Designing a minibinder against a DUF4314 domain-containing protein

The site on this target, a DUF4314 domain-containing protein from a Deltaproteobacteria bacterium, poses a problem of mixed chemistry. Aromatic and aliphatic side chains lie among charged groups and exposed backbone, so a binder must cover nonpolar surface while satisfying the polar groups it shields from water. All structures and binding changes described here are computational predictions, not experimental observations.

Target sequence: MTIDTTKRGLRCRAKKTLRAHEATIEADTQGTVVHEVDNLDRRMILVKWDNDASLYVFPEEIEIVGDE

Starting minibinder, 92 residues: SLEAELARLRALARRVMSDFGKKYPQFAKEAKELISLAGYIEEENAIEVGNDLSFLDRAVMTPGKPEFTPKDLEKALKNLIRILSEAKAANQ

A model of the two together, with the target as the first chain:
């Protein structure tokens, strides 16, 4: 499995509330991209959210801040 | 930590049985097998296991989860079983 750091450091925003076992990230929370991986034929993005949670998300669940 | 990942594996596998096991009995069987293998999470496989558990987490949690097919969910279960079965074999 290969970790892709090309977008590390980009700012992003959750487009919707993101739920997981250990964390819930409310819609519009901002975070910083840590890395990306391709796993099980899907792209996943690890984000360190500004509320200090880290959560893997899918690309359609976030937007890069400044792409308006 | 490995203990946190083991707890996460067990919680997610139980969630699969609860939410998908009636409609997909094979997923319940695979989730039980995965629980039996949880002790073979180790440093060497922790990153790949963690990524597959994160995939599974996002696939099973509600509401607002991304669109998934049952095939996607079973891929995660089978890949986790494969990884941990290989670790079990290597420790024998």
């Amino acid at each position: 499995m290969t970790i892709d750091t090309t977008k590390r450091g980009l700012r992003c925003r959750a487009k919707k509330t993101l739920r997981a076992h250990e964390a819930t990230i409310e819609a519009d929370t901002q975070g910083t991209v840590v890395h990306e991986v391709d796993n099980l034929d899907r792209r996943m993005i690890l984000v360190k959210w500004d509320n200090d949670a880290s959560l893997y998300v899918f690309p359609e669940e976030i937007e890069i801040v400044g792409d308006e | 930590s490995l203990e946190a990942e083991l707890a996460r594996l067990r919680a997610l596998a139980r969630r699969v049985m609860s939410d998908f096991g009636k409609k997909y009995p094979q997923f319940a069987k695979e989730a039980k097998e995965l629980i039996s293998l949880a002790g073979y999470i180790e440093e060497e496989n922790a990153i790949e296991v963690g990524n597959d558990l994160s995939f599974l987490d996002r696939a099973v949690m509600t509401p607002g989860k991304p669109e998934f097919t049952p095939k996607d969910l079973e891929k995660a279960l089978k890949n986790l079983i494969r990884i941990l079965s290989e670790a079990k074999a290597a420790n024998q």

The starting binder relies mainly on helix 3. Its Asn51 and Ser54 meet target Tyr56, its Phe55 lies against target Leu40, Arg42, Met44 and Phe58, and its Arg58 forms a salt bridge with target Glu61. Each candidate is made from the running best, initially this design.

Variant N51F+F55V has lower predicted affinity than the running best. It gives up the Asn51 side chain that hydrogen-bonds to target Tyr56, along with the broadly engaged Phe55 ring one turn further along helix 3. The model cannot place this candidate reliably, so its contacts are unknown and neither change can be blamed alone.

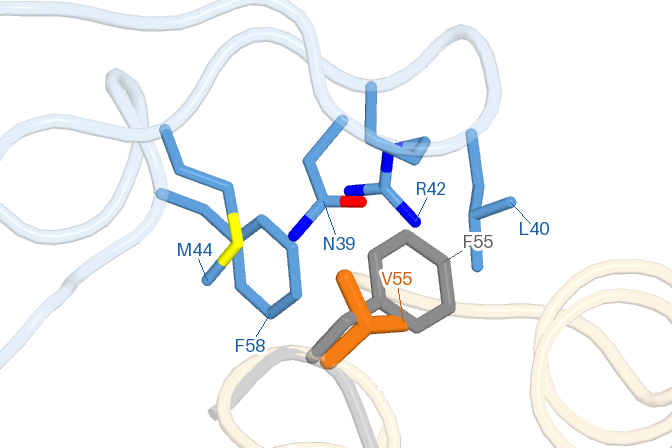
F55V, with the old side chain gray, the new one orange, and target Asn39, Leu40, Arg42, Met44 and Phe58 blue. The close-ups each come from a single predicted structure, whose polar contacts are dashed; only those that persist from model to model count as bonds in the text.

The model says N51M strengthens the interface. Binder Asn51 touches target Met1 and Tyr56, hydrogen-bonding to the latter and, through backbone, to target Asn39. Methionine loses those bonds, keeps both neighbours and reaches target Val37. This strand surface seems to reward a flexible nonpolar chain, and the change is carried forward.

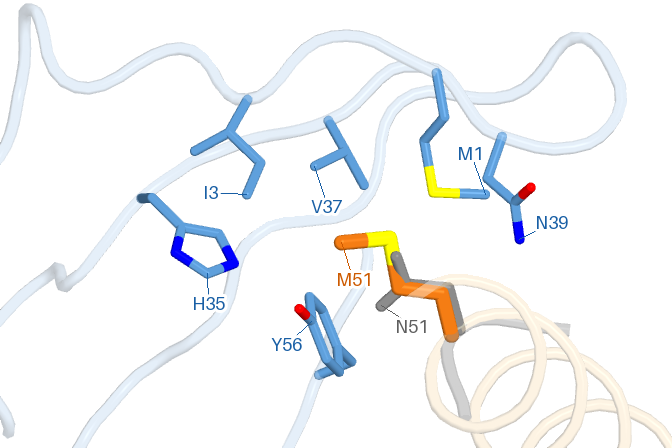
N51M among target Met1, Ile3, His35, Val37, Asn39 and Tyr56.

L12N+S54A is worth a look, because it greatly improves predicted binding. On helix 1, Leu12 touches target His21, whereas Asn12 lies against target Glu22. On helix 3, Ala54 meets target Tyr56 as serine does. Binder Val16 and Asp19 now engage target His21, and binder Ile47 reaches target Ile3, although binder Met51 and Phe55 shed some contacts. This suggests that helix 1 settles more fully onto the target loop. The comparison cannot divide the credit, and both changes are kept.

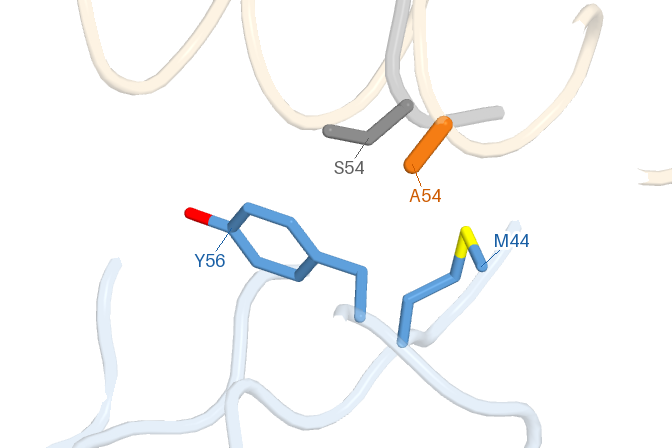
S54A beside target Met44 and Tyr56.

What F68I does to predicted binding is weaken it. Either side chain at this binder loop position touches target Phe58, but with isoleucine, binder Ile47 leaves target Ile3 and His35, and binder Glu48 leaves target Asn39. Despite gains elsewhere, a pair of aromatic rings may seat the binder better.

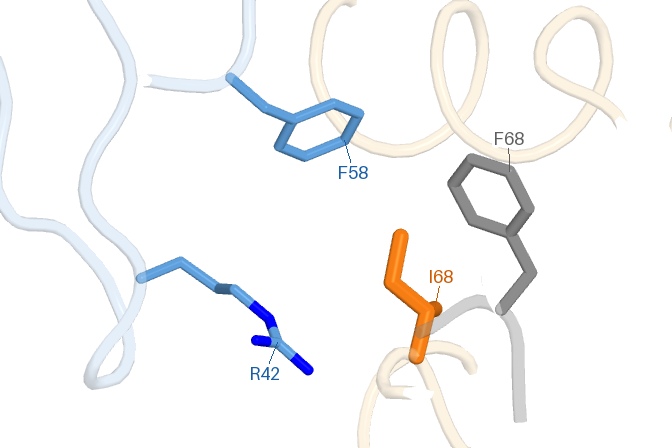
F68I beside target Arg42 and Phe58.

Binding after M61Y is predicted to be sharply reduced. Both residues rest against target Arg19, Ala20 and His21 from helix 3, while the more distant binder Ile47 and Met51 lose target His35 and Arg42, respectively. A rigid ring may adapt poorly to this surface, but the local contacts do not explain so large a loss.

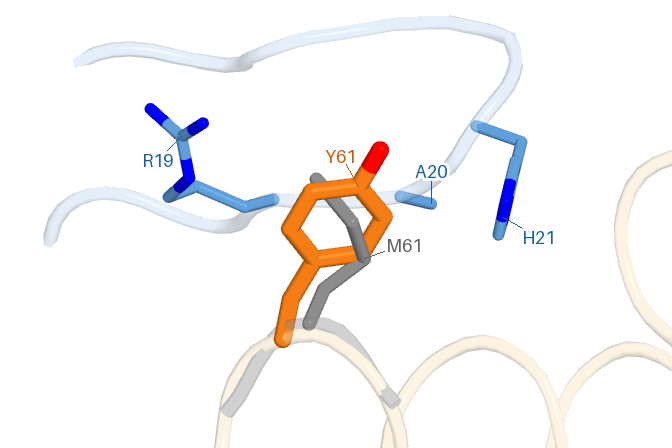
M61Y with target Arg19, Ala20 and His21.

The D72A variant shows essentially unchanged binding in the model. Asp72 on helix 4 forms a salt bridge with target Arg42, which alanine only grazes. The bridge may be worth little, or one gained between binder Lys75 and target Asp41 may compensate. The running best keeps Asp72.

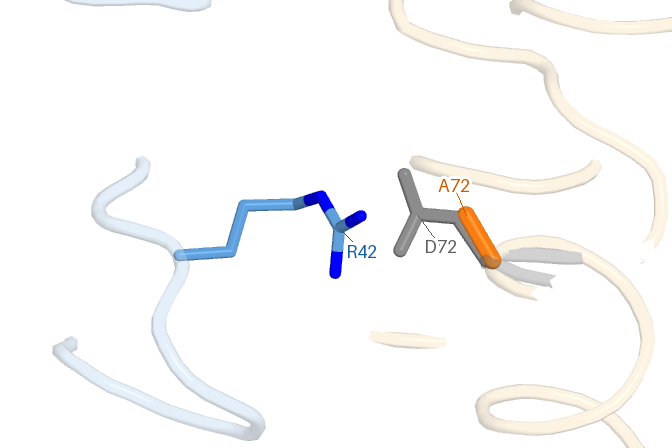
D72A beside target Arg42.

Variant R8V has lower computed affinity than the running best. Arg8 on helix 1 makes a salt bridge with target Glu22, while valine finds no lasting partner. It probably lacks both the reach and the charge that this acidic loop residue favors.

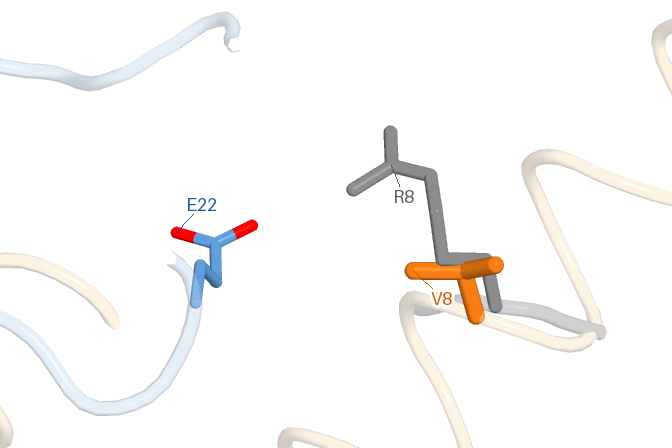
R8V beside target Glu22.

The model says T62Q strengthens the interface. Thr62, in the loop after helix 3, scarcely reaches target Arg19. Glutamine lies along target Leu18 and Arg19 and hydrogen-bonds to the backbone of target Thr17 and Arg19. Its extra length apparently delivers an amide to backbone groups that threonine cannot satisfy. The change joins the running best.

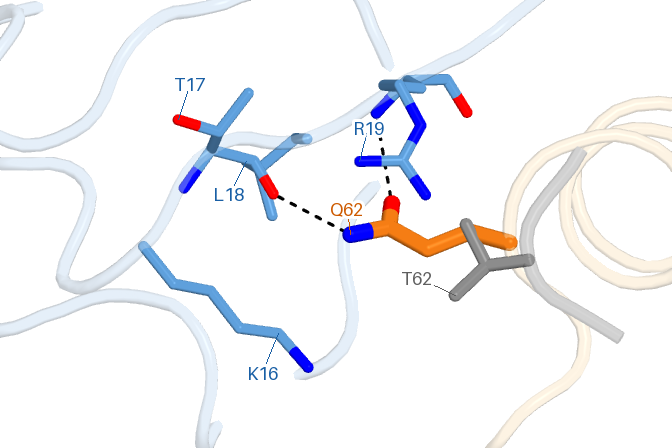
T62Q with target Lys16, Thr17, Leu18 and Arg19.

D57H is worth a look, because it severely impairs predicted binding. Asp57 on helix 3 hydrogen-bonds to both the backbone and the side chain of target His21. Histidine keeps only the backbone bond, and binder Arg8, Asn12 and Val16 lose their contacts with that target loop. A compact carboxylate may hold the target's histidine while leaving room for helix 1.

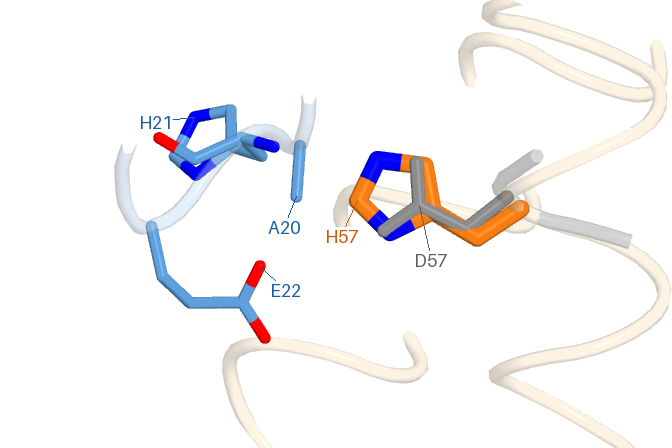
D57H with target Ala20, His21 and Glu22.

What N79R does to modelled binding is weaken it greatly. Asn79 on helix 4 touches target Leu40, and arginine retains this while adding a hydrogen bond to target Asn39. However, binder Ile47, Glu48 and Met51 lose target His35, Asn39 and Arg42, respectively, as contacts shift toward target Met1. The long cation may gain its bond by disturbing helix 3.

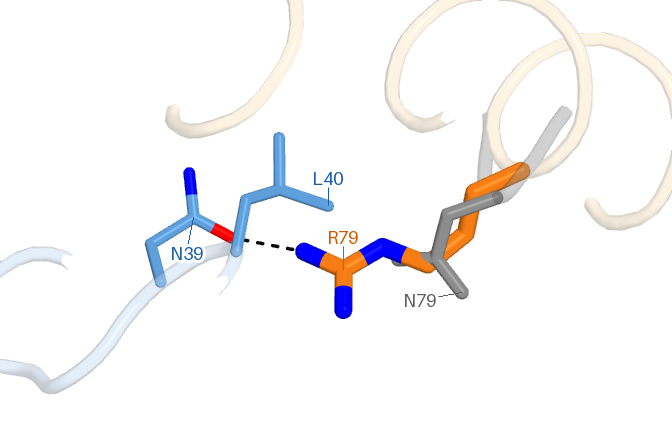
N79R beside target Asn39 and Leu40.

Binding after A54V is expected to be reduced. Alanine on helix 3 touches only target Tyr56, while valine also reaches target Met44 and Phe58. Meanwhile, binder Ile47 loses target Ile3 and His35, and binder Arg8 loses target Glu22. A side chain that branches so close to the helix may act as a wedge.

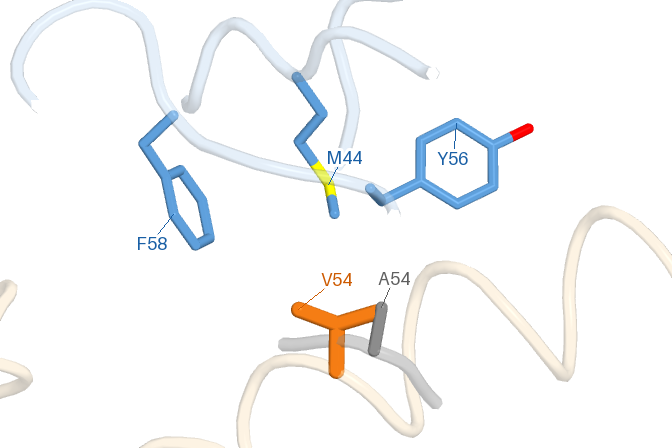
A54V with target Met44, Tyr56 and Phe58.

The F55D+N79Q variant shows much poorer predicted binding. On helix 3, the contacts of Phe55 with target Arg42 and Phe58 give way to a salt bridge with that arginine. On helix 4, Gln79 trades contact with target Leu40 for a hydrogen bond to target Asn39. Lost nonpolar coverage is a plausible cause, though the two changes cannot be separated.

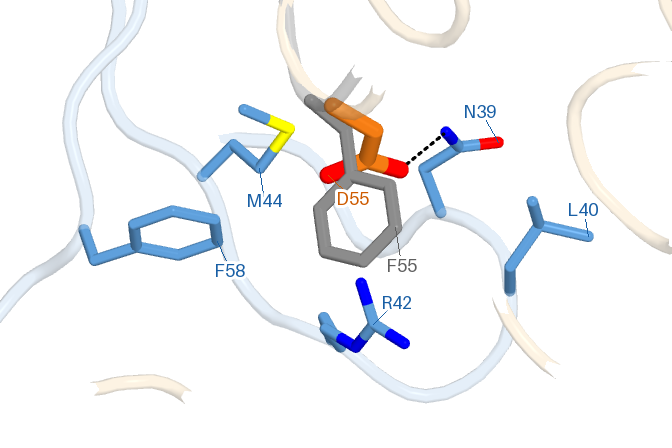
F55D among target Asn39, Leu40, Arg42, Met44 and Phe58.

Variant D57Q has lower predicted affinity than the running best. Glutamine hydrogen-bonds to target His21 and Glu22 but lacks the bond that binder Asp57 makes to the histidine's backbone. Binder Arg58 also loses its bond to the backbone of target Arg19. Together with D57H, this suggests that gripping both parts of target His21 matters.

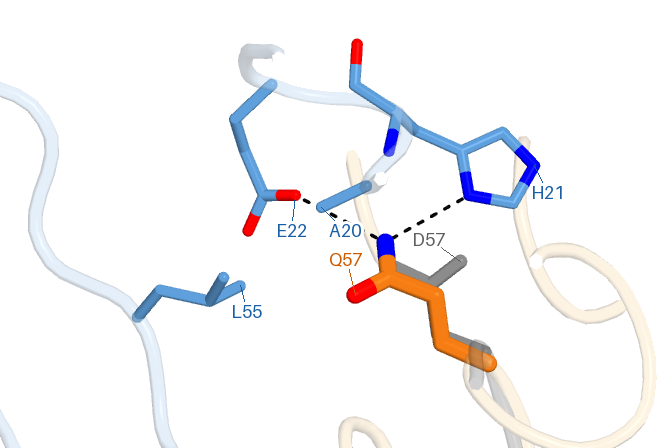
D57Q with target Ala20, His21, Glu22 and Leu55.

The model says A54D leaves the interface about as strong as before. Aspartate keeps alanine's contact with target Tyr56, bonds to its backbone and touches target Leu55. That bond may offset the cost of shielding a charge, and the result suggests that valine's difficulty is shape more than size. The running best keeps Ala54.

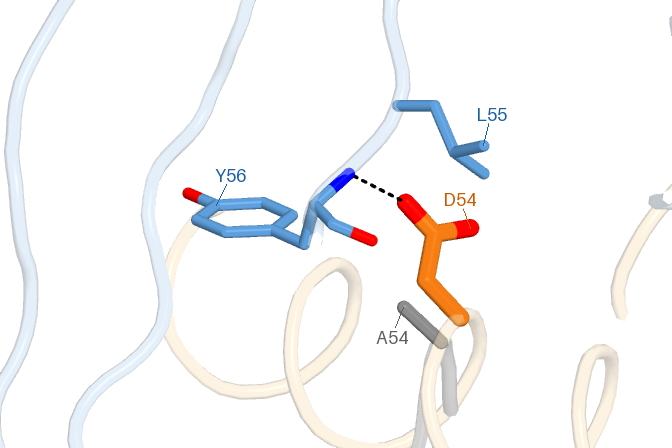
A54D beside target Leu55 and Tyr56.

I47M+D52V is worth a look, because it greatly impairs computed binding. Both positions lie on helix 3. Met47 keeps isoleucine's contact with target Ile3 but loses target His35, and Val52 touches target Leu40 where aspartate hydrogen-bonds to target Asn39. Binder Glu48 also leaves that asparagine. Either change, or both, may loosen this end of the helix.

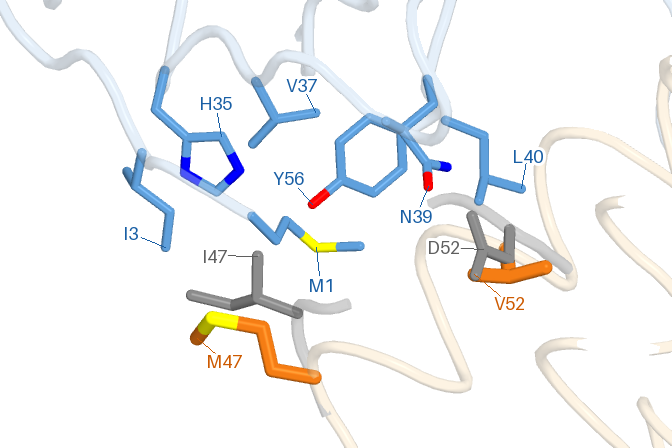
I47M+D52V among target Ile3, His35, Asn39, Leu40 and their neighbours.

What R8Y does to predicted binding is weaken it. Binder Arg8 rests against target Glu22, which tyrosine only brushes, and binder Asp57 now sits close to that same negative charge. As with valine, the loss of a cation beside the glutamate is a likely cost.

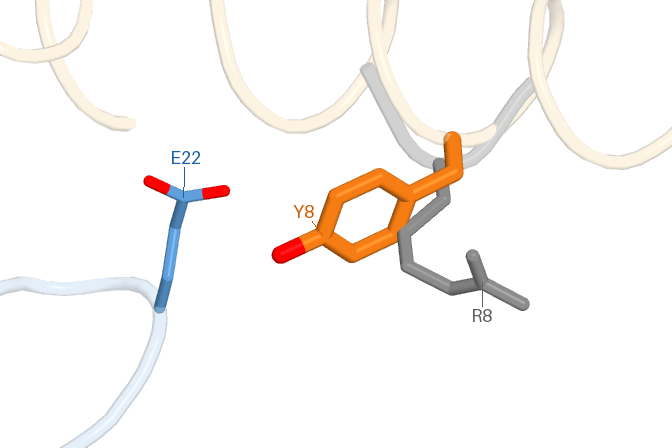
R8Y beside target Glu22.

Binding after E67S is predicted to be about the same. Glu67, in a binder loop, lies near the like-charged target Glu60, while serine makes only marginal contact with target Arg42. Relieving that repulsion appears to matter little, perhaps because water screens it. The change is not kept.

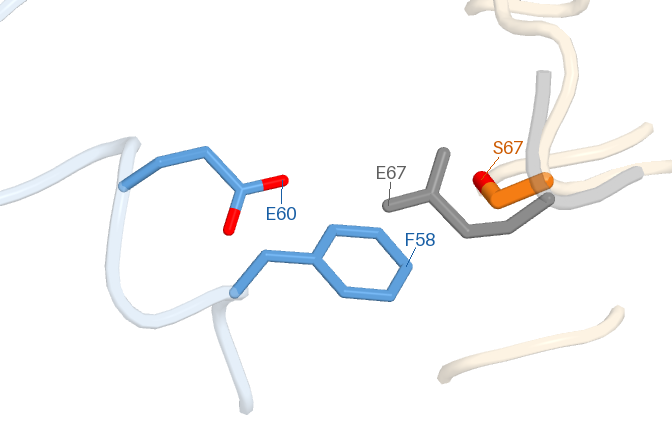
E67S beside target Phe58 and Glu60.

The N12L variant shows far poorer binding in the model. Restoring leucine on helix 1 replaces contact with target Glu22 by a faint touch on target His21, and binder Arg15, Val16 and Asp19 all lose that histidine. This reversal isolates position 12 and supports a role for asparagine in seating helix 1. The separate value of S54A remains unknown.

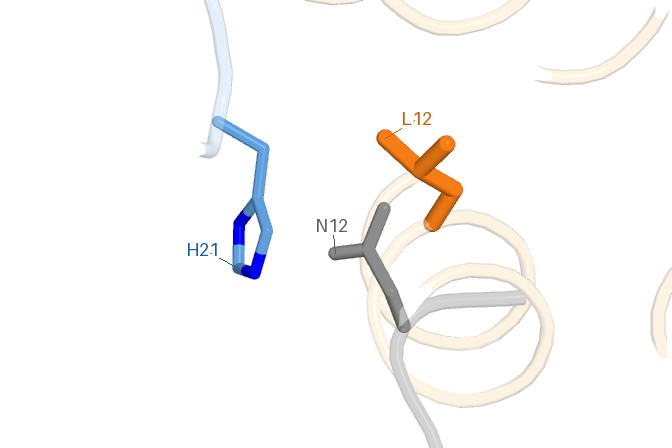
N12L beside target His21, with the old binder laid onto the new pose.

The best design overall is the T62Q candidate, which carries L12N+N51M+S54A+T62Q. It is predicted to bind far better than the start, and its interface is modelled with confidence.

Final sequence: SLEAELARLRANARRVMSDFGKKYPQFAKEAKELISLAGYIEEENAIEVGMDLAFLDRAVMQPGKPEFTPKDLEKALKNLIRILSEAKAANQ

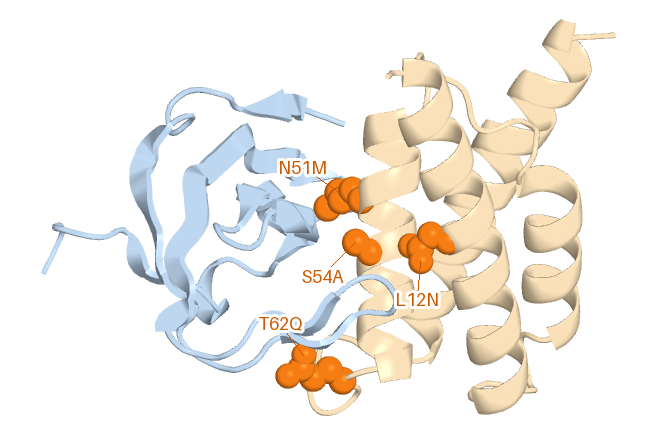
The final complex, with the target pale blue, the binder pale orange, and the side chains of L12N+N51M+S54A+T62Q as orange spheres.

The predictions favor a binder that meets the target's stretch from Thr17 to Glu22 with well-fitted polar groups. On the binder, that means aspartate at 57 for target His21, asparagine at 12 and arginine at 8 beside target Glu22, and glutamine at 62 for the exposed backbone, with flexible methionine at 61. Across the target's nonpolar surface, they favor methionine at binder position 51, alanine or aspartate at 54, and phenylalanine at 68. Binder Ile47, Asp52 and Phe55 also look worth keeping, although they are changed only in pairs. Binder Arg58 links target Arg19, Phe58 and Glu61 but is never varied.

The predictions argue against a bulky ring at binder position 57 or 61, leucine at 12, valine at 54 and arginine at 79, while the acids at 67 and 72 each appear replaceable. An added local contact tends not to pay when helix 1 loses its hold on the target's His21 loop or helix 3 loses contact with the target's strands.